A methionine, next to an arginine at the end of a glycine-containing loop, marks this site on a carboxymuconolactone decarboxylase family protein from Silvanigrellaceae. Nearby helices add histidines and lysines. The binder is a 94-residue minibinder. Every interface described here is a computer model, and every effect on binding is predicted from those models rather than measured.

Target sequence: MNRKVLTEKFLATIDSKYDGIIVRDLKGNFEKYIYSENLTDKEIALYLISLSKTLESKILVNLALEYATFLDIRPDEIEEAQEIPGINGMLNTYHKFRHFIDISDKEASKEYGAVGLRMGILGKSKMPQSHFELIFIAISILNSCEKCVLAHEQHAVQVGVQRTKIHDIVRLTGILKGLIEISKN

Starting binder: ETAAERLFKTLFESSPEASEFFKPFEELYKKSGGDIELAFDAMANALVNLDPKDPKDQKIIDALKKVSGTKDPEIKDLFLDNLTWDFYEVIYFN

Predicted starting complex, target first:
């Protein structure tokens, strides 16, 4: 299974249910950006595993796992990609709370003090740092955590991730959110 | 010399401001019988009060950046094992 076969299989699941203009636009956008020359096969495979778990798409999770296996991606990198939504779920949720407190009552925010949540994975990731940062940005967007998006974008750029890669990941994230939203029952 | 003691030395050597700020946490580490998690929790709470616009506080932040960029694998592992958002934000957002 290569990127083309993955794309065809995933879009076939949409085609069986819907054929209107909105679906056509989403599919056209997906075809444009899933083949981005700015993203490697490995970057896409690991990204799709984490993103599809976050979006709760069993179909895409299974396709992404088959694609990662075809690429001979290490099992520990695949396992990490499946776990990343958990740490993002924790951090993105917590920071929504602190954001609301920060804009409402700065004195109350000071009383809460440190966040105190462990993030050791940032320095001990099994996958290349660029791949990890792209995933963290994408999931933080889906979870609407402004602070997390800004922190991870800055860190990604500091470690040499091209903004063209980040931009295509963000485009794909919105496209897949839309496609998966339609495919739910 | 433990990895924790070398980590604190790295912080202290960064600047007099860093030495003054971090020394109480090494003392806590030693008094607690080597409870590094306790020392890191205390440091995390103290980091909340730093203002990056204050040059003295930026020197404290620079010390953490030096630790995060260390070539000593034992110091690096210790730091990352105890890394919380508080340290991450200070290092990479400033």
């Amino acid at each position: 299974m290569n990127r083309k076969v993955l794309t065809e299989k995933f879009l076939a699941t949409i085609d069986s249910k819907y054929d209107g203009i909105i679906v056509r636009d989403l599919k056209g956008n997906f075809e444009k950006y899933i083949y981005s020359e700015n993203l490697t096969d490995k970057e896409i495979a690991l990204y799709l595993i984490s993103l599809s778990k976050t979006l709760e798409s069993k179909i895409l999770v299974n396709l992404a796992l088959e694609y990662a296996t075809f690429l001979d991606i290490r099992p520990d990198e695949i396992e990490e990609a499946q776990e990343i939504p958990g740490i993002n779920g924790m951090l993105n949720t917590y920071h929504k709370f602190r954001h609301f407190i920060d804009i409402s009552d700065k004195e109350a925010s000071k009383e809460y003090g440190a966040v105190g949540l462990r993030m050791g994975i940032l320095g001990k990731s099994k996958m290349p740092q660029s791949h990890f940062e792209l995933i963290f940005i994408a999931i933080s967007i889906l979870n609407s955590c402004e602070k997390c998006v800004l922190a991870h974008e800055q860190h990604a750029v500091q470690v040499g991730v091209q903004r063209t890669k980040i931009h295509d990941i963000v485009r794909l994230t919105g496209i897949l959110k839309g496609l998966i939203e339609i495919s739910k029952n | 010399e433990t990895a924790a003691e070398r980590l604190f030395k790295t912080l202290f050597e960064s600047s007099p401001e860093a030495s003054e700020f971090f020394k109480p946490f090494e003392e806590l580490y030693k008094k607690s019988g080597g409870d590094i998690e306790l020392a890191f929790d205390a440091m995390a709470n103290a980091l909340v009060n730093l203002d990056p616009k204050d040059p003295k506080d930026q020197k404290i932040i620079d010390a953490l950046k030096k630790v995060s960029g260390t070539k000593d694998p034992e110091i690096k592992d210790l730091f990352l094992d105890n890394l919380t958002w508080d340290f991450y934000e200070v290092i990479y957002f400033n």

Each mutant is made from, and compared with, the reference, meaning the best design so far. Changes are always in the binder.

## Leu80Asn and Asp86Leu

Leu80 rests against target Gly123 and Lys124, while Asp86 hydrogen-bonds to the backbone of target Val115 and Gly116. Do Leu80Asn and Asp86Leu leave predicted binding better or worse?

Far worse. No reliable bound arrangement emerges. Leucine cannot make the aspartate's hydrogen bonds, a plausible cause, but either change could contribute.

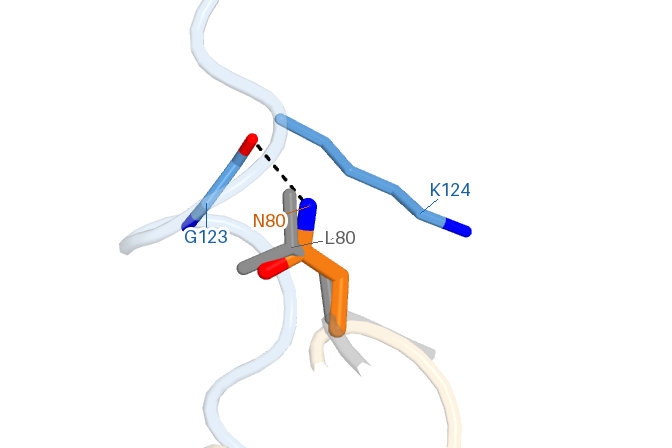
Leu80Asn beside target Gly123 and Lys124, with the old side chain gray, the new one orange and target residues blue. Only one of the repeated predictions is pictured each time, with dashes for its possible hydrogen bonds; the description keeps to bonds found in a majority of the models.

## Asp81Leu

Asp81 forms a salt bridge with target Lys124. After Asp81Leu, is the binder expected to bind more or less avidly?

Apparently neither, so the reference stays. Leu81 only grazes target Arg118, but binder Asp77 now pairs with Lys124, which may compensate.

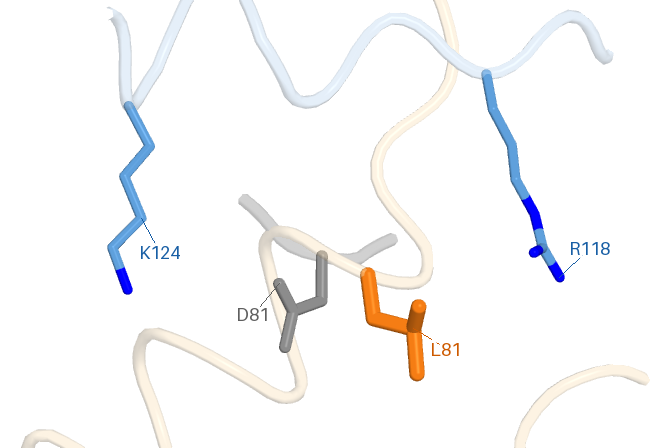
Asp81Leu with target Arg118 and Lys124.

## Asp86Ala

Asp86 lies against target Ala114 and Val115 and hydrogen-bonds to that loop's backbone. With Asp86Ala alone, is binding predicted to drop?

Yes, steeply. The binder can no longer be placed with confidence. The carboxylate probably anchors it to the loop's backbone NH groups, which a methyl group cannot do.

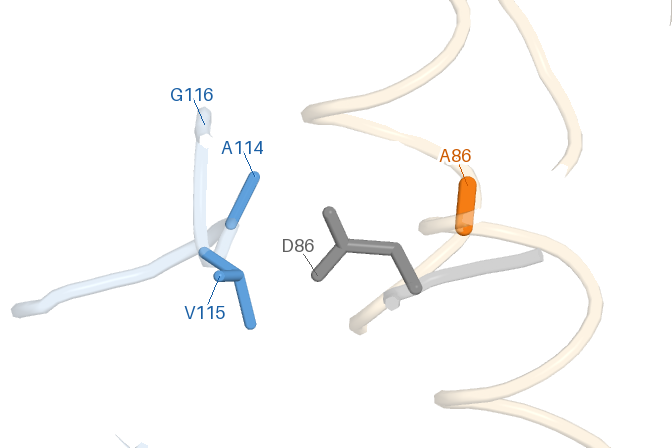
Asp86Ala with target Ala114, Val115 and Gly116.

## Glu37Gly and Leu80Thr

Glu37 makes a salt bridge to target Arg118, and Leu80 meets target Gly123 and Lys124. Would Glu37Gly with Leu80Thr loosen the modelled grip?

No, it stays about the same, and neither change is kept. Thr80 retains both contacts, while Gly37 has no lasting partner, suggesting that the salt bridge is dispensable.

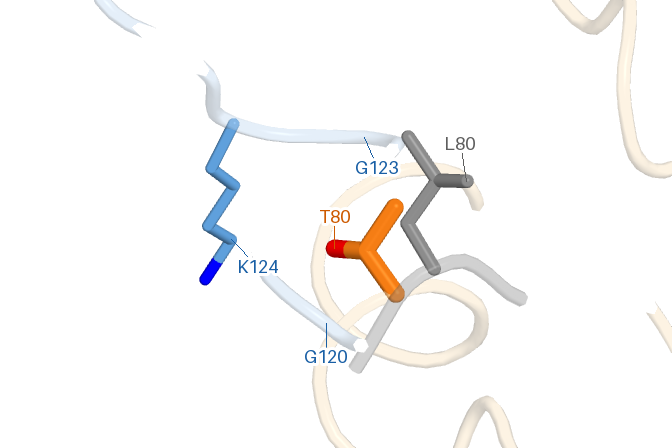
Leu80Thr with target Gly120, Gly123 and Lys124.

## Leu83Gln and Thr84Trp

In a binder loop, Leu83 shares a backbone hydrogen bond with target Met119, and Thr84 lies along target Gly116, Leu117 and Arg118. Is Leu83Gln with Thr84Trp predicted to be affinity-enhancing, affinity-reducing or neutral?

Strongly affinity-reducing, with no dependable model of the complex. Tryptophan may be too bulky where the loops meet, though glutamine could share the blame.

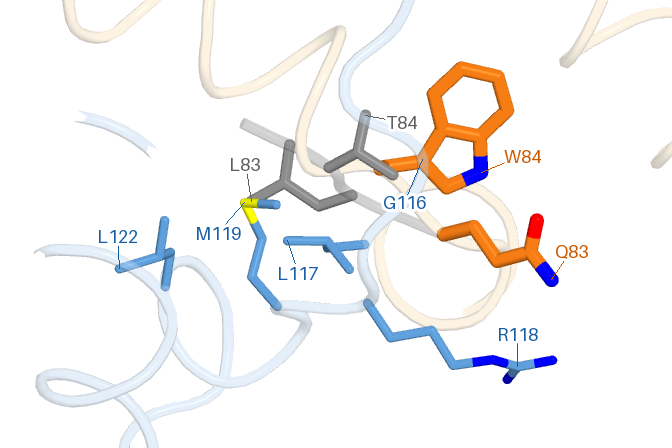
Leu83Gln and Thr84Trp with target Gly116 through Met119 and Leu122.

## Trp85Gln and Phe93Met

Trp85 nestles among target His95, Val115, Met119, Lys147 and Ala151, and Phe93 touches target Ala151 and Gln154. Is computed binding better or worse with Trp85Gln and Phe93Met?

Worse. Gln85 hydrogen-bonds to His95 but no longer reaches Lys147 or Ala151, while Met93 meets target Ala151 and His152. Binder Asn45, Tyr88 and Tyr92 all lose hydrogen bonds to the target. An underfilled tryptophan pocket is one likely factor.

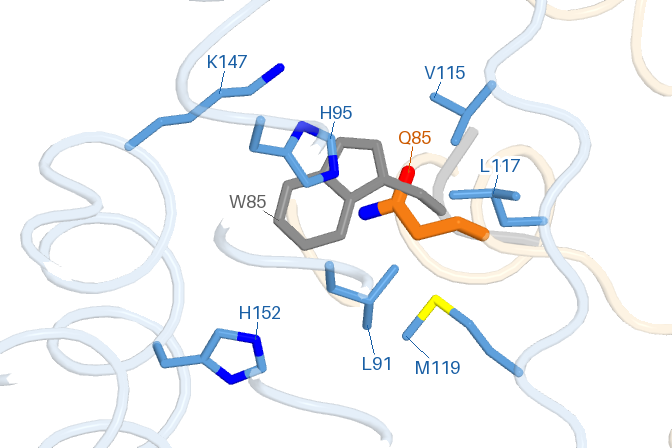
Trp85Gln with target residues including His95, Val115, Met119 and Lys147.

## Leu80Tyr

Leu80 sits over the target helix at Gly123 and Lys124. After Leu80Tyr, does the modelled binder bind more or less avidly?

More avidly, it seems, and this becomes the reference. Tyr80 keeps the same partners and binder Leu83 gains contact with target Met119, although binder Asn45 loses its hydrogen bond to target Ala114. A flat ring may better cover the surface that glycine leaves open.

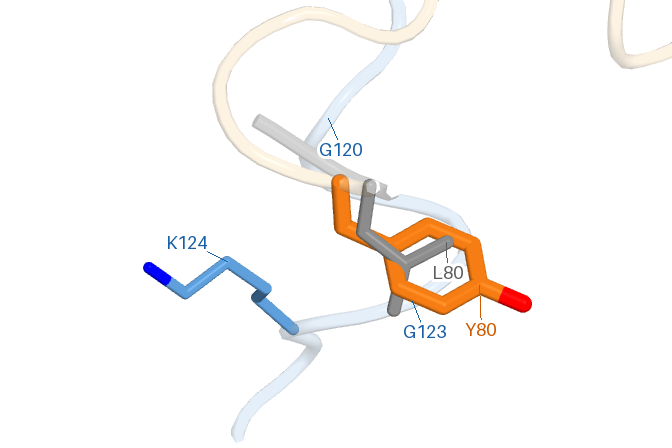
Leu80Tyr with target Gly120, Gly123 and Lys124.

## Asn45Leu

Asn45 now only brushes target Ala114. If Asn45Leu is introduced, is binding predicted to drop?

No, it is predicted to stay about level, and the change is set aside. Leu45 skims target Gly113 and Ala114, so the position appears peripheral.

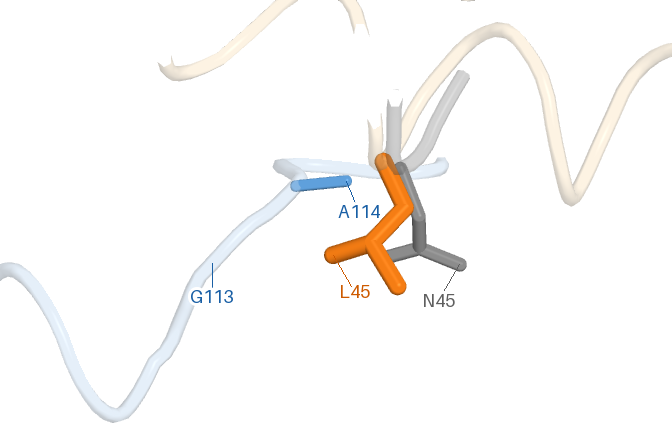
Asn45Leu with target Gly113 and Ala114.

## Val48Ala and Thr84Gly

Val48 contacts target Gly113 and Ala114, and Thr84 follows the same loop from Gly116 to Arg118. Would Val48Ala with Thr84Gly be expected to lose grip?

Yes, the predicted grip loosens. Ala48 keeps only Ala114, and Gly84 scarcely reaches the target loop. Lost packing at either position, or glycine's flexibility, could be responsible.

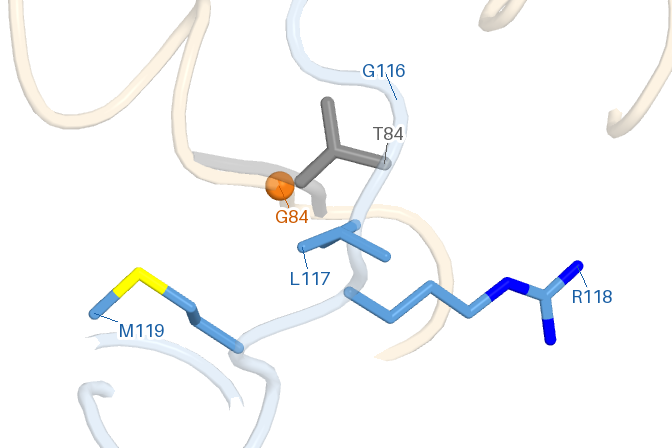
Thr84Gly with target Gly116 through Met119.

## Leu47Ile and Leu83Met

Leu47 has no consistent target contact, while Leu83 leans on target Met119 and bonds to it backbone to backbone. Do Leu47Ile and Leu83Met enhance predicted affinity, reduce it or leave it alone?

They enhance it, and both enter the reference. Ile47 still lacks a regular partner and Met83 keeps leucine's interactions, so the contacts do not explain the gain.

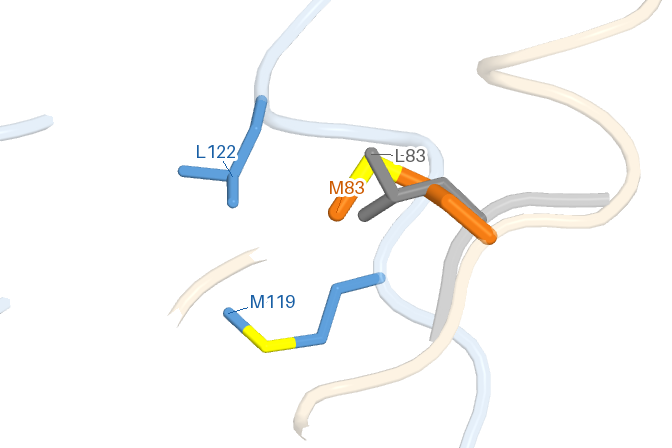
Leu83Met with target Met119 and Leu122.

## Glu37Met and Phe93Ile

Glu37 pairs with target Arg118, and Phe93 covers target Leu150, Ala151 and Gln154. Do Glu37Met and Phe93Ile make predicted binding better or worse?

Better, and both are carried forward. Met37 lies against Arg118, and Ile93 touches just Ala151. Binder Met83 shifts its packing from target Met119 to Leu122, and binder Trp85 gains target His152. A closer fit around the tryptophan may help, but neither change can be credited alone.

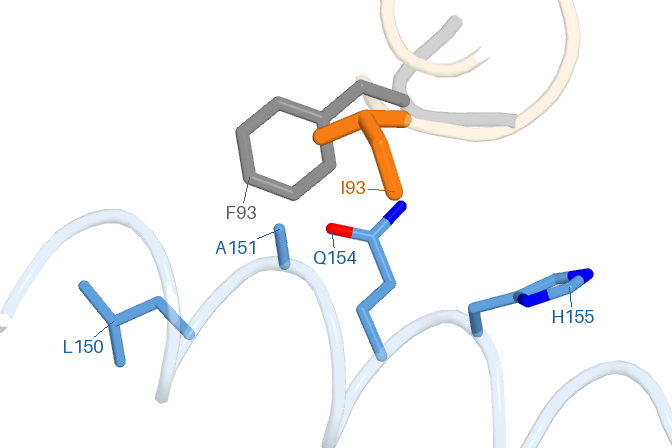
Phe93Ile with target Leu150, Ala151, Gln154 and His155.

## Asp86Ser

Asp86 still hydrogen-bonds to the backbone of target Val115 and Gly116. After Asp86Ser, is binding expected to be more or less avid?

Far less avid, it seems. Ser86 makes only glancing contact with target Ala114 and Val115, and the hydrogen bonds vanish. Polarity alone appears insufficient without aspartate's reach and charge.

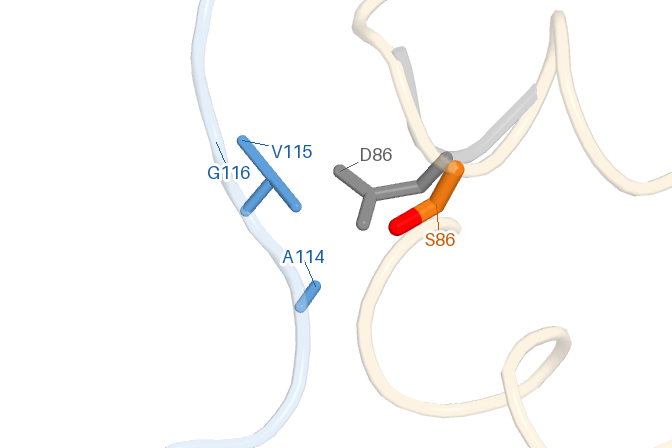
Asp86Ser with target Ala114, Val115 and Gly116.

## Met37Gln and Lys76Leu

Met37 rests on target Arg118, and Lys76 grazes target Gly123. Given Met37Gln and Lys76Leu, is binding predicted to drop?

No, it holds roughly level, and the reference stands. Gln37 hydrogen-bonds to Arg118, perhaps making up for the lost packing, and Leu76 makes no persistent contact.

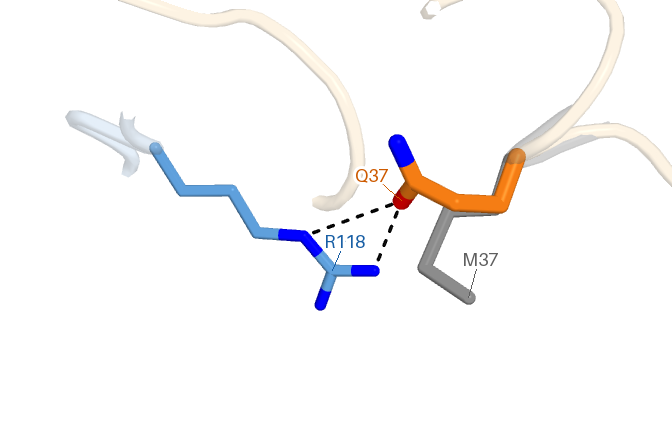
Met37Gln with target Arg118.

## Thr84Tyr and Asn94Leu

Thr84 lines target Gly116 through Arg118, while the terminal Asn94 brushes target Gln154. Would Thr84Tyr with Asn94Leu weaken the modelled grip?

Yes, it loosens. Tyr84 keeps threonine's partners, and Leu94 has none. Some neighboring contacts are gained, but binder Met37 loses target Arg118 and binder Met83 loses target Leu122. The larger ring may be unsettling its surroundings, though its effect is not isolated.

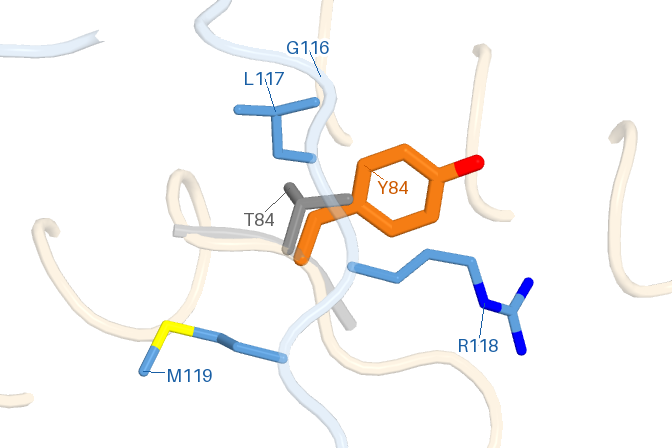
Thr84Tyr with target Gly116 through Met119.

## Trp85Tyr

Trp85 fills a pocket of target Leu91, His95, Val115, Met119, Lys147, Ala151 and His152. Is Trp85Tyr computed to be affinity-enhancing, affinity-reducing or neutral?

Affinity-reducing. Tyr85 preserves the backbone hydrogen bond to target Leu117 but loses Lys147, Ala151 and His152. Like glutamine, it seems too small to span the pocket.

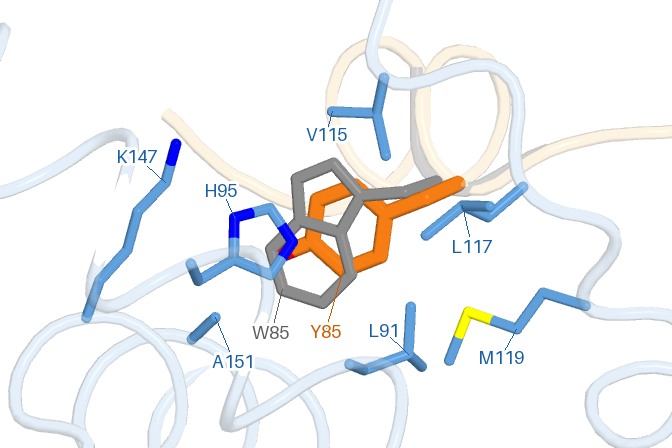
Trp85Tyr with target residues including Leu91, His95, Met119 and Ala151.

## Thr84Ile and Glu89Arg

Thr84 sits against the target loop, and Glu89 forms a salt bridge with target Lys147. Do Thr84Ile and Glu89Arg leave predicted binding better or worse?

Far worse, and the binder finds no convincing position. Arginine probably repels Lys147, although isoleucine may also fit poorly between the loops.

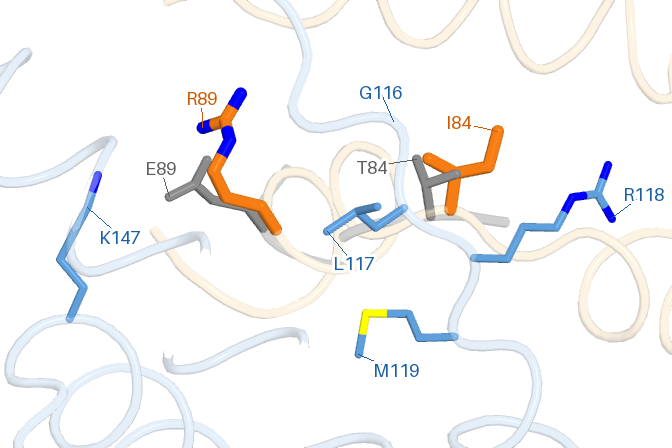
Thr84Ile and Glu89Arg with target Gly116 through Met119 and Lys147.

## Tyr80His and Glu89Lys

Tyr80 covers target Leu122, Gly123 and Lys124, and Glu89 pairs with target Lys147. After Tyr80His and Glu89Lys, is modelled binding more or less avid?

Far less avid, it seems. His80 loses Leu122, Lys89 finds no stable partner, and binder Tyr88 loses target Met119. Charge reversal is again a likely cause, though position 89 is never changed alone.

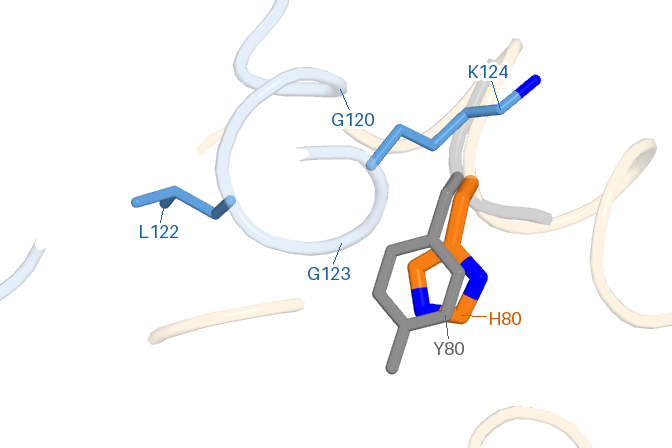
Tyr80His with target Gly120, Leu122, Gly123 and Lys124.

## What this target wants

The best design carries Glu37Met, Leu47Ile, Leu80Tyr, Leu83Met and Phe93Ile. Its interface is confidently modelled, and it is predicted to bind far better than the starting binder.

Final binder: ETAAERLFKTLFESSPEASEFFKPFEELYKKSGGDIMLAFDAMANAIVNLDPKDPKDQKIIDALKKVSGTKDPEIKDLFYDNMTWDFYEVIYIN

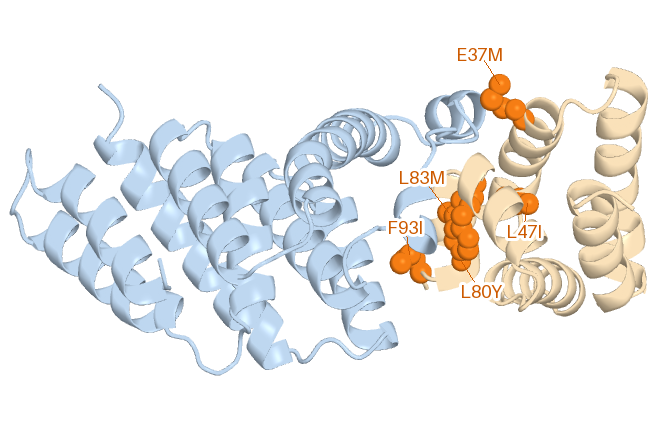
The final complex, with the target pale blue, the binder pale orange and side chains that differ from the start as orange spheres.

The predictions favor a binder whose residues 83 to 86 hydrogen-bond along the backbone of the target loop. The clearest preferences are for aspartate at 86, facing target Val115 and Gly116, and tryptophan at 85, reaching from that loop to the helix bearing Ala151. Results from paired changes also support a compact threonine at 84 and glutamate at 89, opposite target Lys147.

Around this core, the models favor tyrosine at 80, over target Gly123. Binder Met83 with Ile47, and Met37 with Ile93, are supported only as pairs. Binder Tyr88 and Tyr92 hydrogen-bond to target His152 and Gln158, the latter through its backbone, but neither is varied. Binder positions 37, 45, 76 and 81 appear tolerant.

The predictions argue against removing the carboxylate at 86 or shrinking the side chain at 85 and, less certainly, against glycine or added bulk at 84 and positive charge at 89.